Q: The target is peptide deformylase from Rickettsiales.

Target sequence: MSILSLVTAPDPILKKVSSPVDTVNDSIRQLIDDMLETMYHNHGVGLAAPQVAVSKRIIVLDLSKVDIEEDNITNSEYKYPLFMVNPIVKAISNQTVTAKEGCLSLPKQAIEVSRYHEIQVTYLDYYNKLKTLNAAGWLARAIQHEVDHLDGILLVDYLSNLKKEATLNTLSKIKDAAYDK

Starting binder: SINPREKELMRILLKKLRSHAKTGDDTAVKEYLKKHNLNGEYPNLAKTARVLLSISPENAIAFVDLFERQLAQ

A: Every structure and binding outcome here comes from computation rather than experiment.

Q: The first trial is N44D+N59H+F63L. Binder N44 grazes target V89, N59 hydrogen-bonds to the target's D22 backbone and N128, and F63 lies against target I88, T122, Y123, L124 and L130. How does it fare?

A: Predicted binding is weaker than for the start, and no reliable pose emerges. Shrinking the ring or disturbing the hydrogen bonds could be responsible, but the edits cannot be separated.

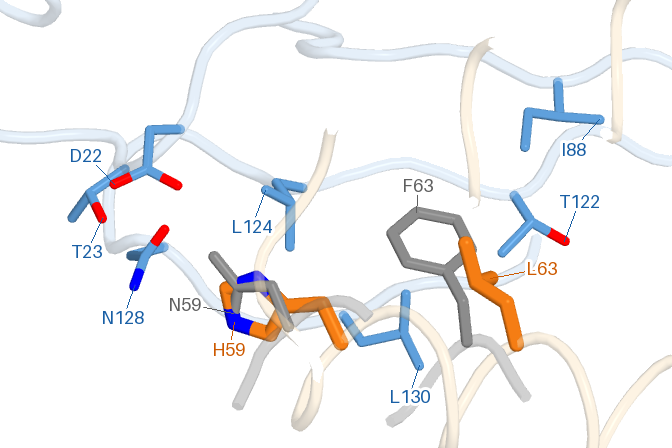
Binder edits F63L+N59H near target D22, I88, L124 and N128, with old side chains gray, new ones orange and target residues blue. Only one of the repeated predictions is pictured each time, with dashes for its possible hydrogen bonds; some don't hold up in repeat predictions, and the text doesn't count them.

Q: What about F63D alone, replacing the ring on that same patch?

A: It is inferior to the start by the score, and its placement is uncertain. A short, charged aspartate probably cannot cover the target's greasy I88, L124 and L130, and burying it means stripping away its water.

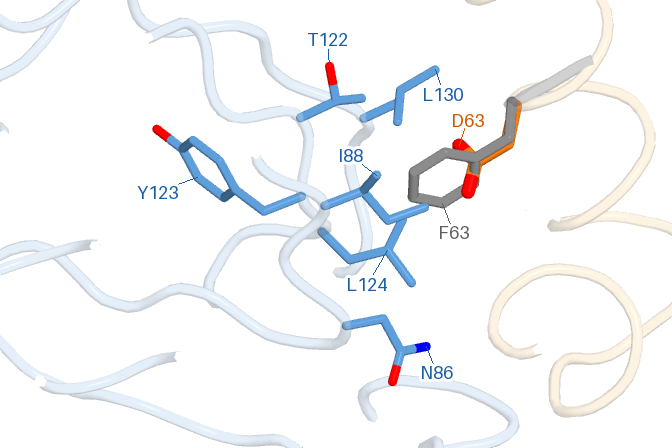
F63D laid onto the earlier pose, beside target I88, T122, L124 and L130.

Q: Next is K47Y+I55K+N59R. Binder K47 forms a salt bridge with target D151, loop residue I55 brushes target P20, V21, D22 and N86, and N59 has its hydrogen bonds and touches target L124.

A: Predicted affinity is lower than the start's, with no dependable pose. Tyrosine cannot keep the salt bridge, though either new positive charge might also contribute.

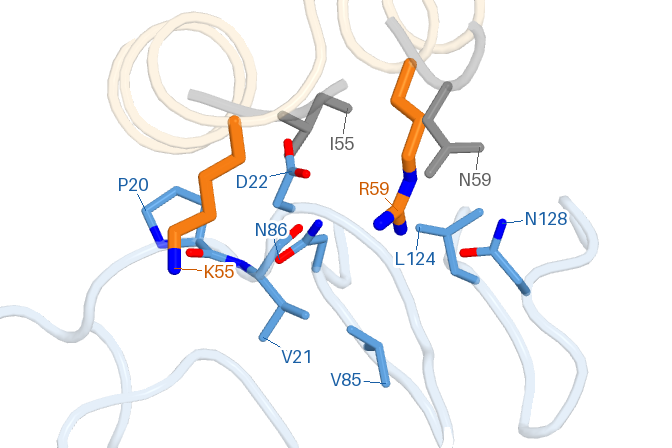
N59R+I55K laid onto the earlier pose, near target P20, D22, N86 and N128.

Q: And V51F+L52K+I55V? Binder V51 rests against target N86 and I88, L52 has no lasting target contact, and I55 has only its light ones.

A: This is expected to be a weaker binder than the start, and it cannot be placed reliably. Phenylalanine may crowd a valine-sized space, or lysine may unsettle the binder's third helix.

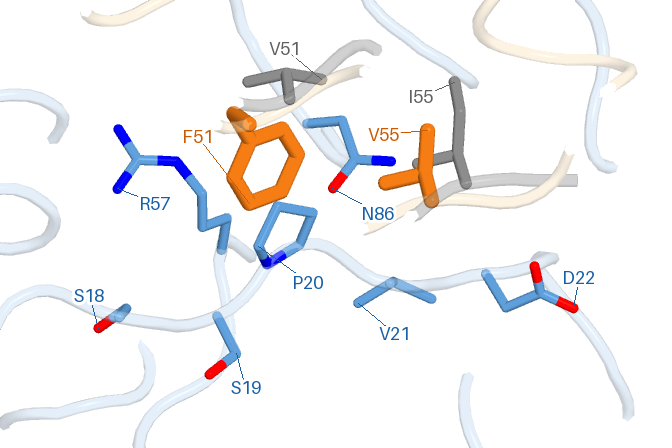
V51F+I55V laid onto the earlier pose, near target P20, D22, R57 and N86.

Q: V51Y+S54V+S56R changes V51 again, along with binder S54, which touches target P20, and S56, whose backbone hydrogen-bonds to target D22. What happens?

A: Predicted binding is weaker, so the start remains the best design so far. No trustworthy pose shows why. Both trials with a ring at binder position 51 lose ground, suggesting limited room, but neither isolates that edit.

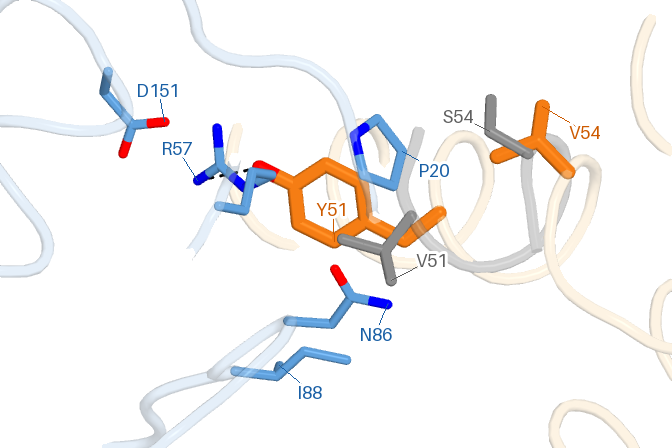
V51Y+S54V beside target P20, R57, N86 and I88.

Q: What does N59R do by itself, replacing the asparagine that links target D22 and N128?

A: It is inferior to the start by the score, with no settled pose. Asparagine's compact amide can both donate and accept hydrogen bonds, and the long, charged arginine probably cannot reproduce that arrangement.

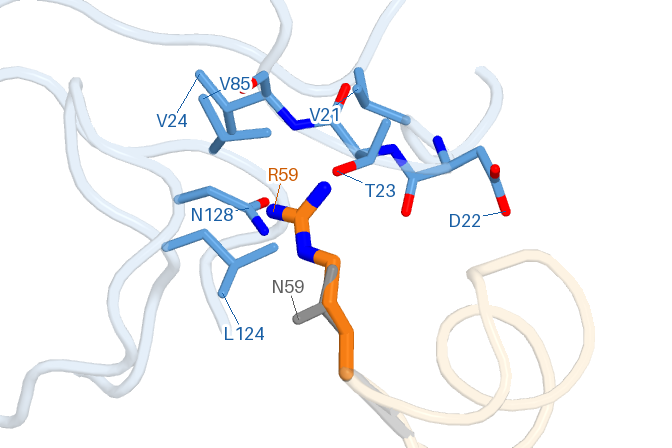
N59R laid onto the earlier pose, among target D22, T23, L124 and N128.

Q: Then comes N44Y, in the third helix, where the asparagine only skims target V89.

A: Predicted affinity is much higher, and this becomes the best design so far. Y44 lies across target I88, V89 and K90, so the broad ring seems to cover strand surface that asparagine leaves open. The gain comes even though binder R50 loses its contact with target V17 and its salt bridge to D151. It also moves away from the like charge of target R57.

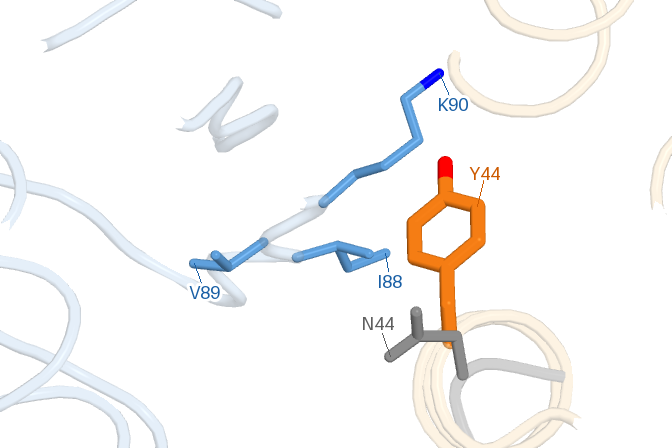
N44Y beside target I88, V89 and K90.

Q: With Y44 kept, what about F63Y, in the fourth helix, where the ring meets the target patch around I88 and L124?

A: Predicted binding is stronger, and the edit is carried forward. Y63 still contacts target I88, T122, L124 and L130, and adds a hydrogen bond to the N86 backbone. Unlike leucine or aspartate, tyrosine preserves the ring, which likely holds its hydroxyl within reach of that polar partner.

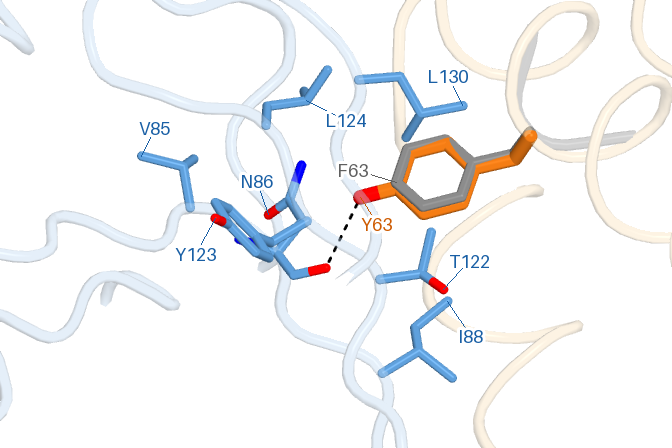
F63Y among target N86, I88, T122, L124 and L130.

Q: Next is I55K alone, at the loop residue lightly touching target P20, V21, D22 and N86.

A: It is far inferior by the score to the best design so far, and no credible pose is found. Such light contacts do not explain so large a drop. Isoleucine may support the loop's shape in a way a charged side chain cannot.

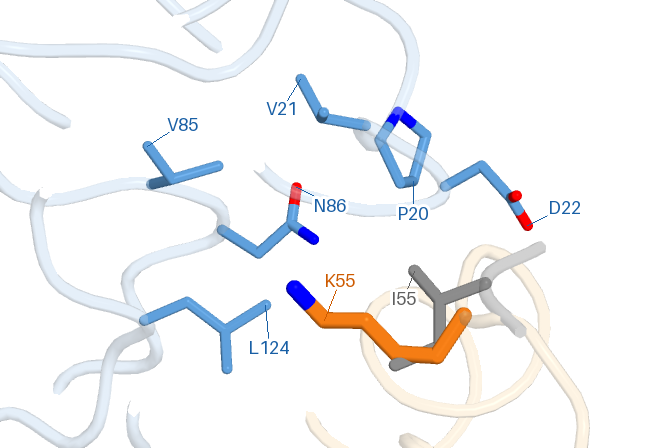
I55K laid onto the earlier pose, near target P20, V21, D22 and N86.

Q: How about R50N+I55R+L66M? Binder R50 now only grazes target P20, I55 is as before, and L66 leans on target L130.

A: Predicted affinity is much lower, and the binder sits differently. N50 has no lasting contact, R55 hydrogen-bonds to the target's K15 backbone, and M66 meets target P20. A positive charge at position 55 is again suspect, although the other edits may share the blame.

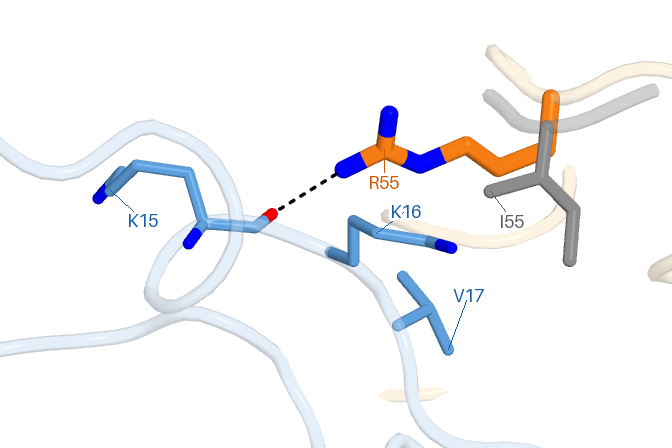
I55R near target K15, K16 and V17, with the old binder laid onto the new pose.

Q: And R50F alone, replacing that arginine at the edge of target P20?

A: This is expected to be a stronger binder, so F50 joins Y44 and Y63 in the best design so far. The ring nestles against target V17, P20 and R57. It probably suits the nonpolar valine and proline, and can lie beside arginine without charge repulsion.

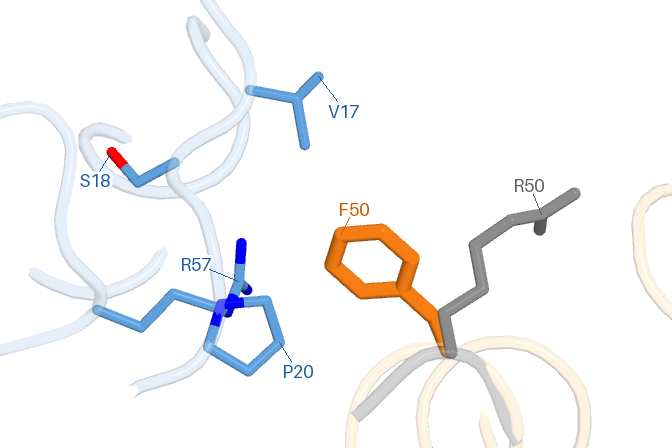
R50F beside target V17, P20 and R57.

Q: L66E puts a charge where the fourth helix's leucine touches target L130. What follows?

A: Predicted binding is about the same, so the edit is not kept. E66 retains the L130 contact and hydrogen-bonds to target T132, while binder Q70 gains a hydrogen bond to target T122. The cost of partly burying a charge may offset these bonds.

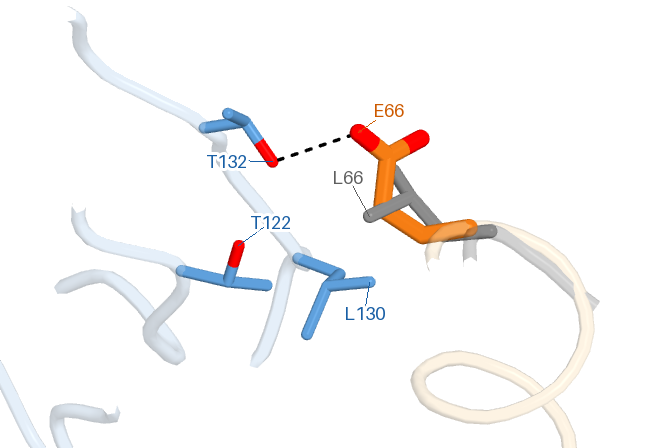
L66E beside target T122, L130 and T132.

Q: What about I2M+S54N+L66E? Binder I2, in a loop, has no steady partner on the target, S54 touches target P20, and L66 touches target L130.

A: The combination is superior by the score and becomes the best design so far. M2 reaches target K90, N54 stays against P20, and E66 again contacts L130 and bonds to T132. Binder A62 now meets target L130, while Y63 and Q70 gain hydrogen bonds to the target's V85 backbone and T122, respectively. Since L66E alone is neutral, the gain presumably involves one or both of the other edits, perhaps together with it.

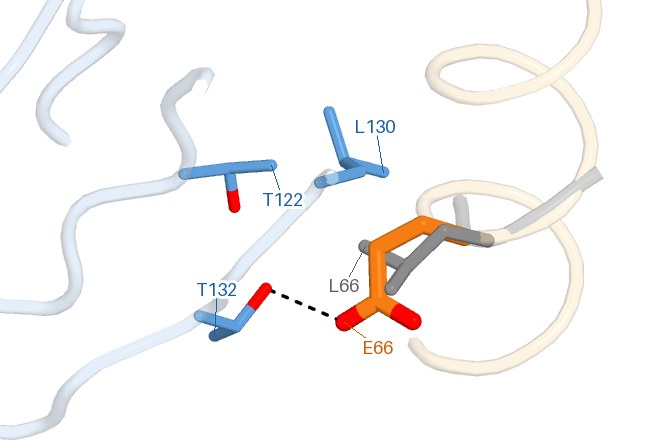
L66E with target T122, L130 and T132.

Q: Next is L52R, at a third-helix leucine that just brushes target I88.

A: Predicted binding is much weaker, and the pose is unresolved. That faint contact does not account for it. Leucine may help hold the binder's own core together, where a charge would be disruptive, which also fits the earlier trial containing L52K.

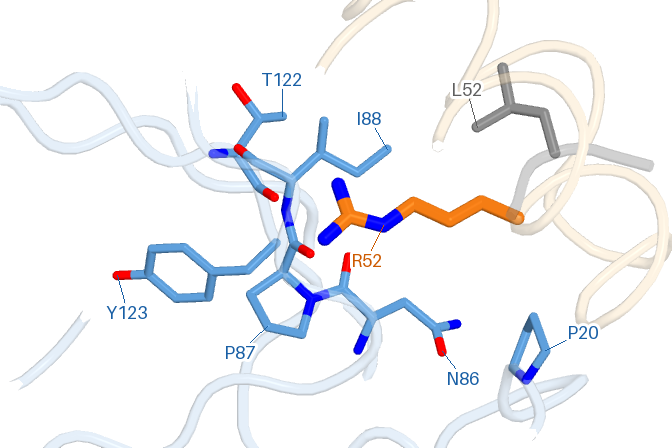
L52R laid onto the earlier pose, near target N86, P87 and I88.

Q: And Y44F+S56A+E66F? Binder Y44 covers target I88, V89 and K90, S56 hydrogen-bonds with target D22, and E66 engages target L130 and T132.

A: Predicted affinity is essentially unchanged, and the edits are not adopted. F44 covers the same residues, A56 keeps the bonds made by its backbone, and F66 lies against target T122, L130 and T132. Binder N59 gains a hydrogen bond to target T23, and Q70 trades target T122 for K90 and Q120. However, Y63 loses its bond to target V85, and binder F67 loses contact with target I88. The hydroxyls at 44 and 56 look dispensable, though gains and losses may be cancelling.

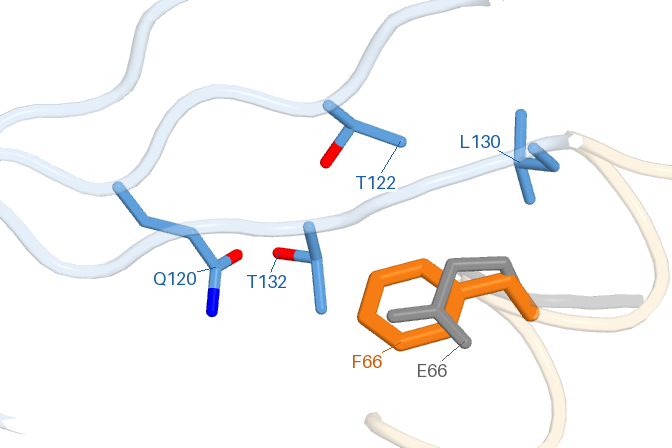
E66F among target Q120, T122, L130 and T132.

Q: Which design ranks highest overall?

A: The one carrying I2M+N44Y+R50F+S54N+F63Y+L66E, whose predicted binding is much stronger than the start's.

Its sequence: SMNPREKELMRILLKKLRSHAKTGDDTAVKEYLKKHNLNGEYPYLAKTAFVLLNISPENAIAYVDEFERQLAQ

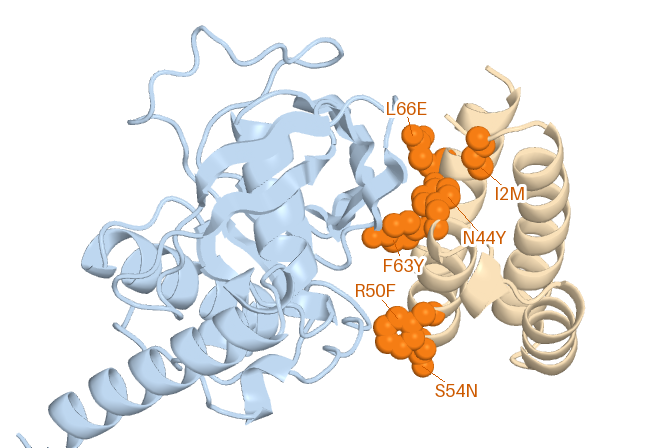
The whole final complex, with the target pale blue, the binder pale orange and side chains that differ from the start as orange spheres.

Q: What does this target want from a binder?

A: The predictions favor aromatic rings at three binder positions: 44 over target I88, V89 and K90; 50 against target V17, P20 and R57; and 63 on the target's I88, L124 and L130 patch, where tyrosine also bonds to the backbone.

Around these, the favored design keeps binder K47 paired with target D151, the backbone of position 56 bonded to target D22, N59 linking target D22 and N128, and F67 and Q70 against the target's strands. Position 66 appears tolerant of both nonpolar and acidic side chains.

The predictions argue against aspartate at binder position 63, arginine at 59 and, less certainly, bulky rings at 51. They also strongly disfavor positive charges at 52 and 55, where leucine and isoleucine seem to matter despite hardly touching the target.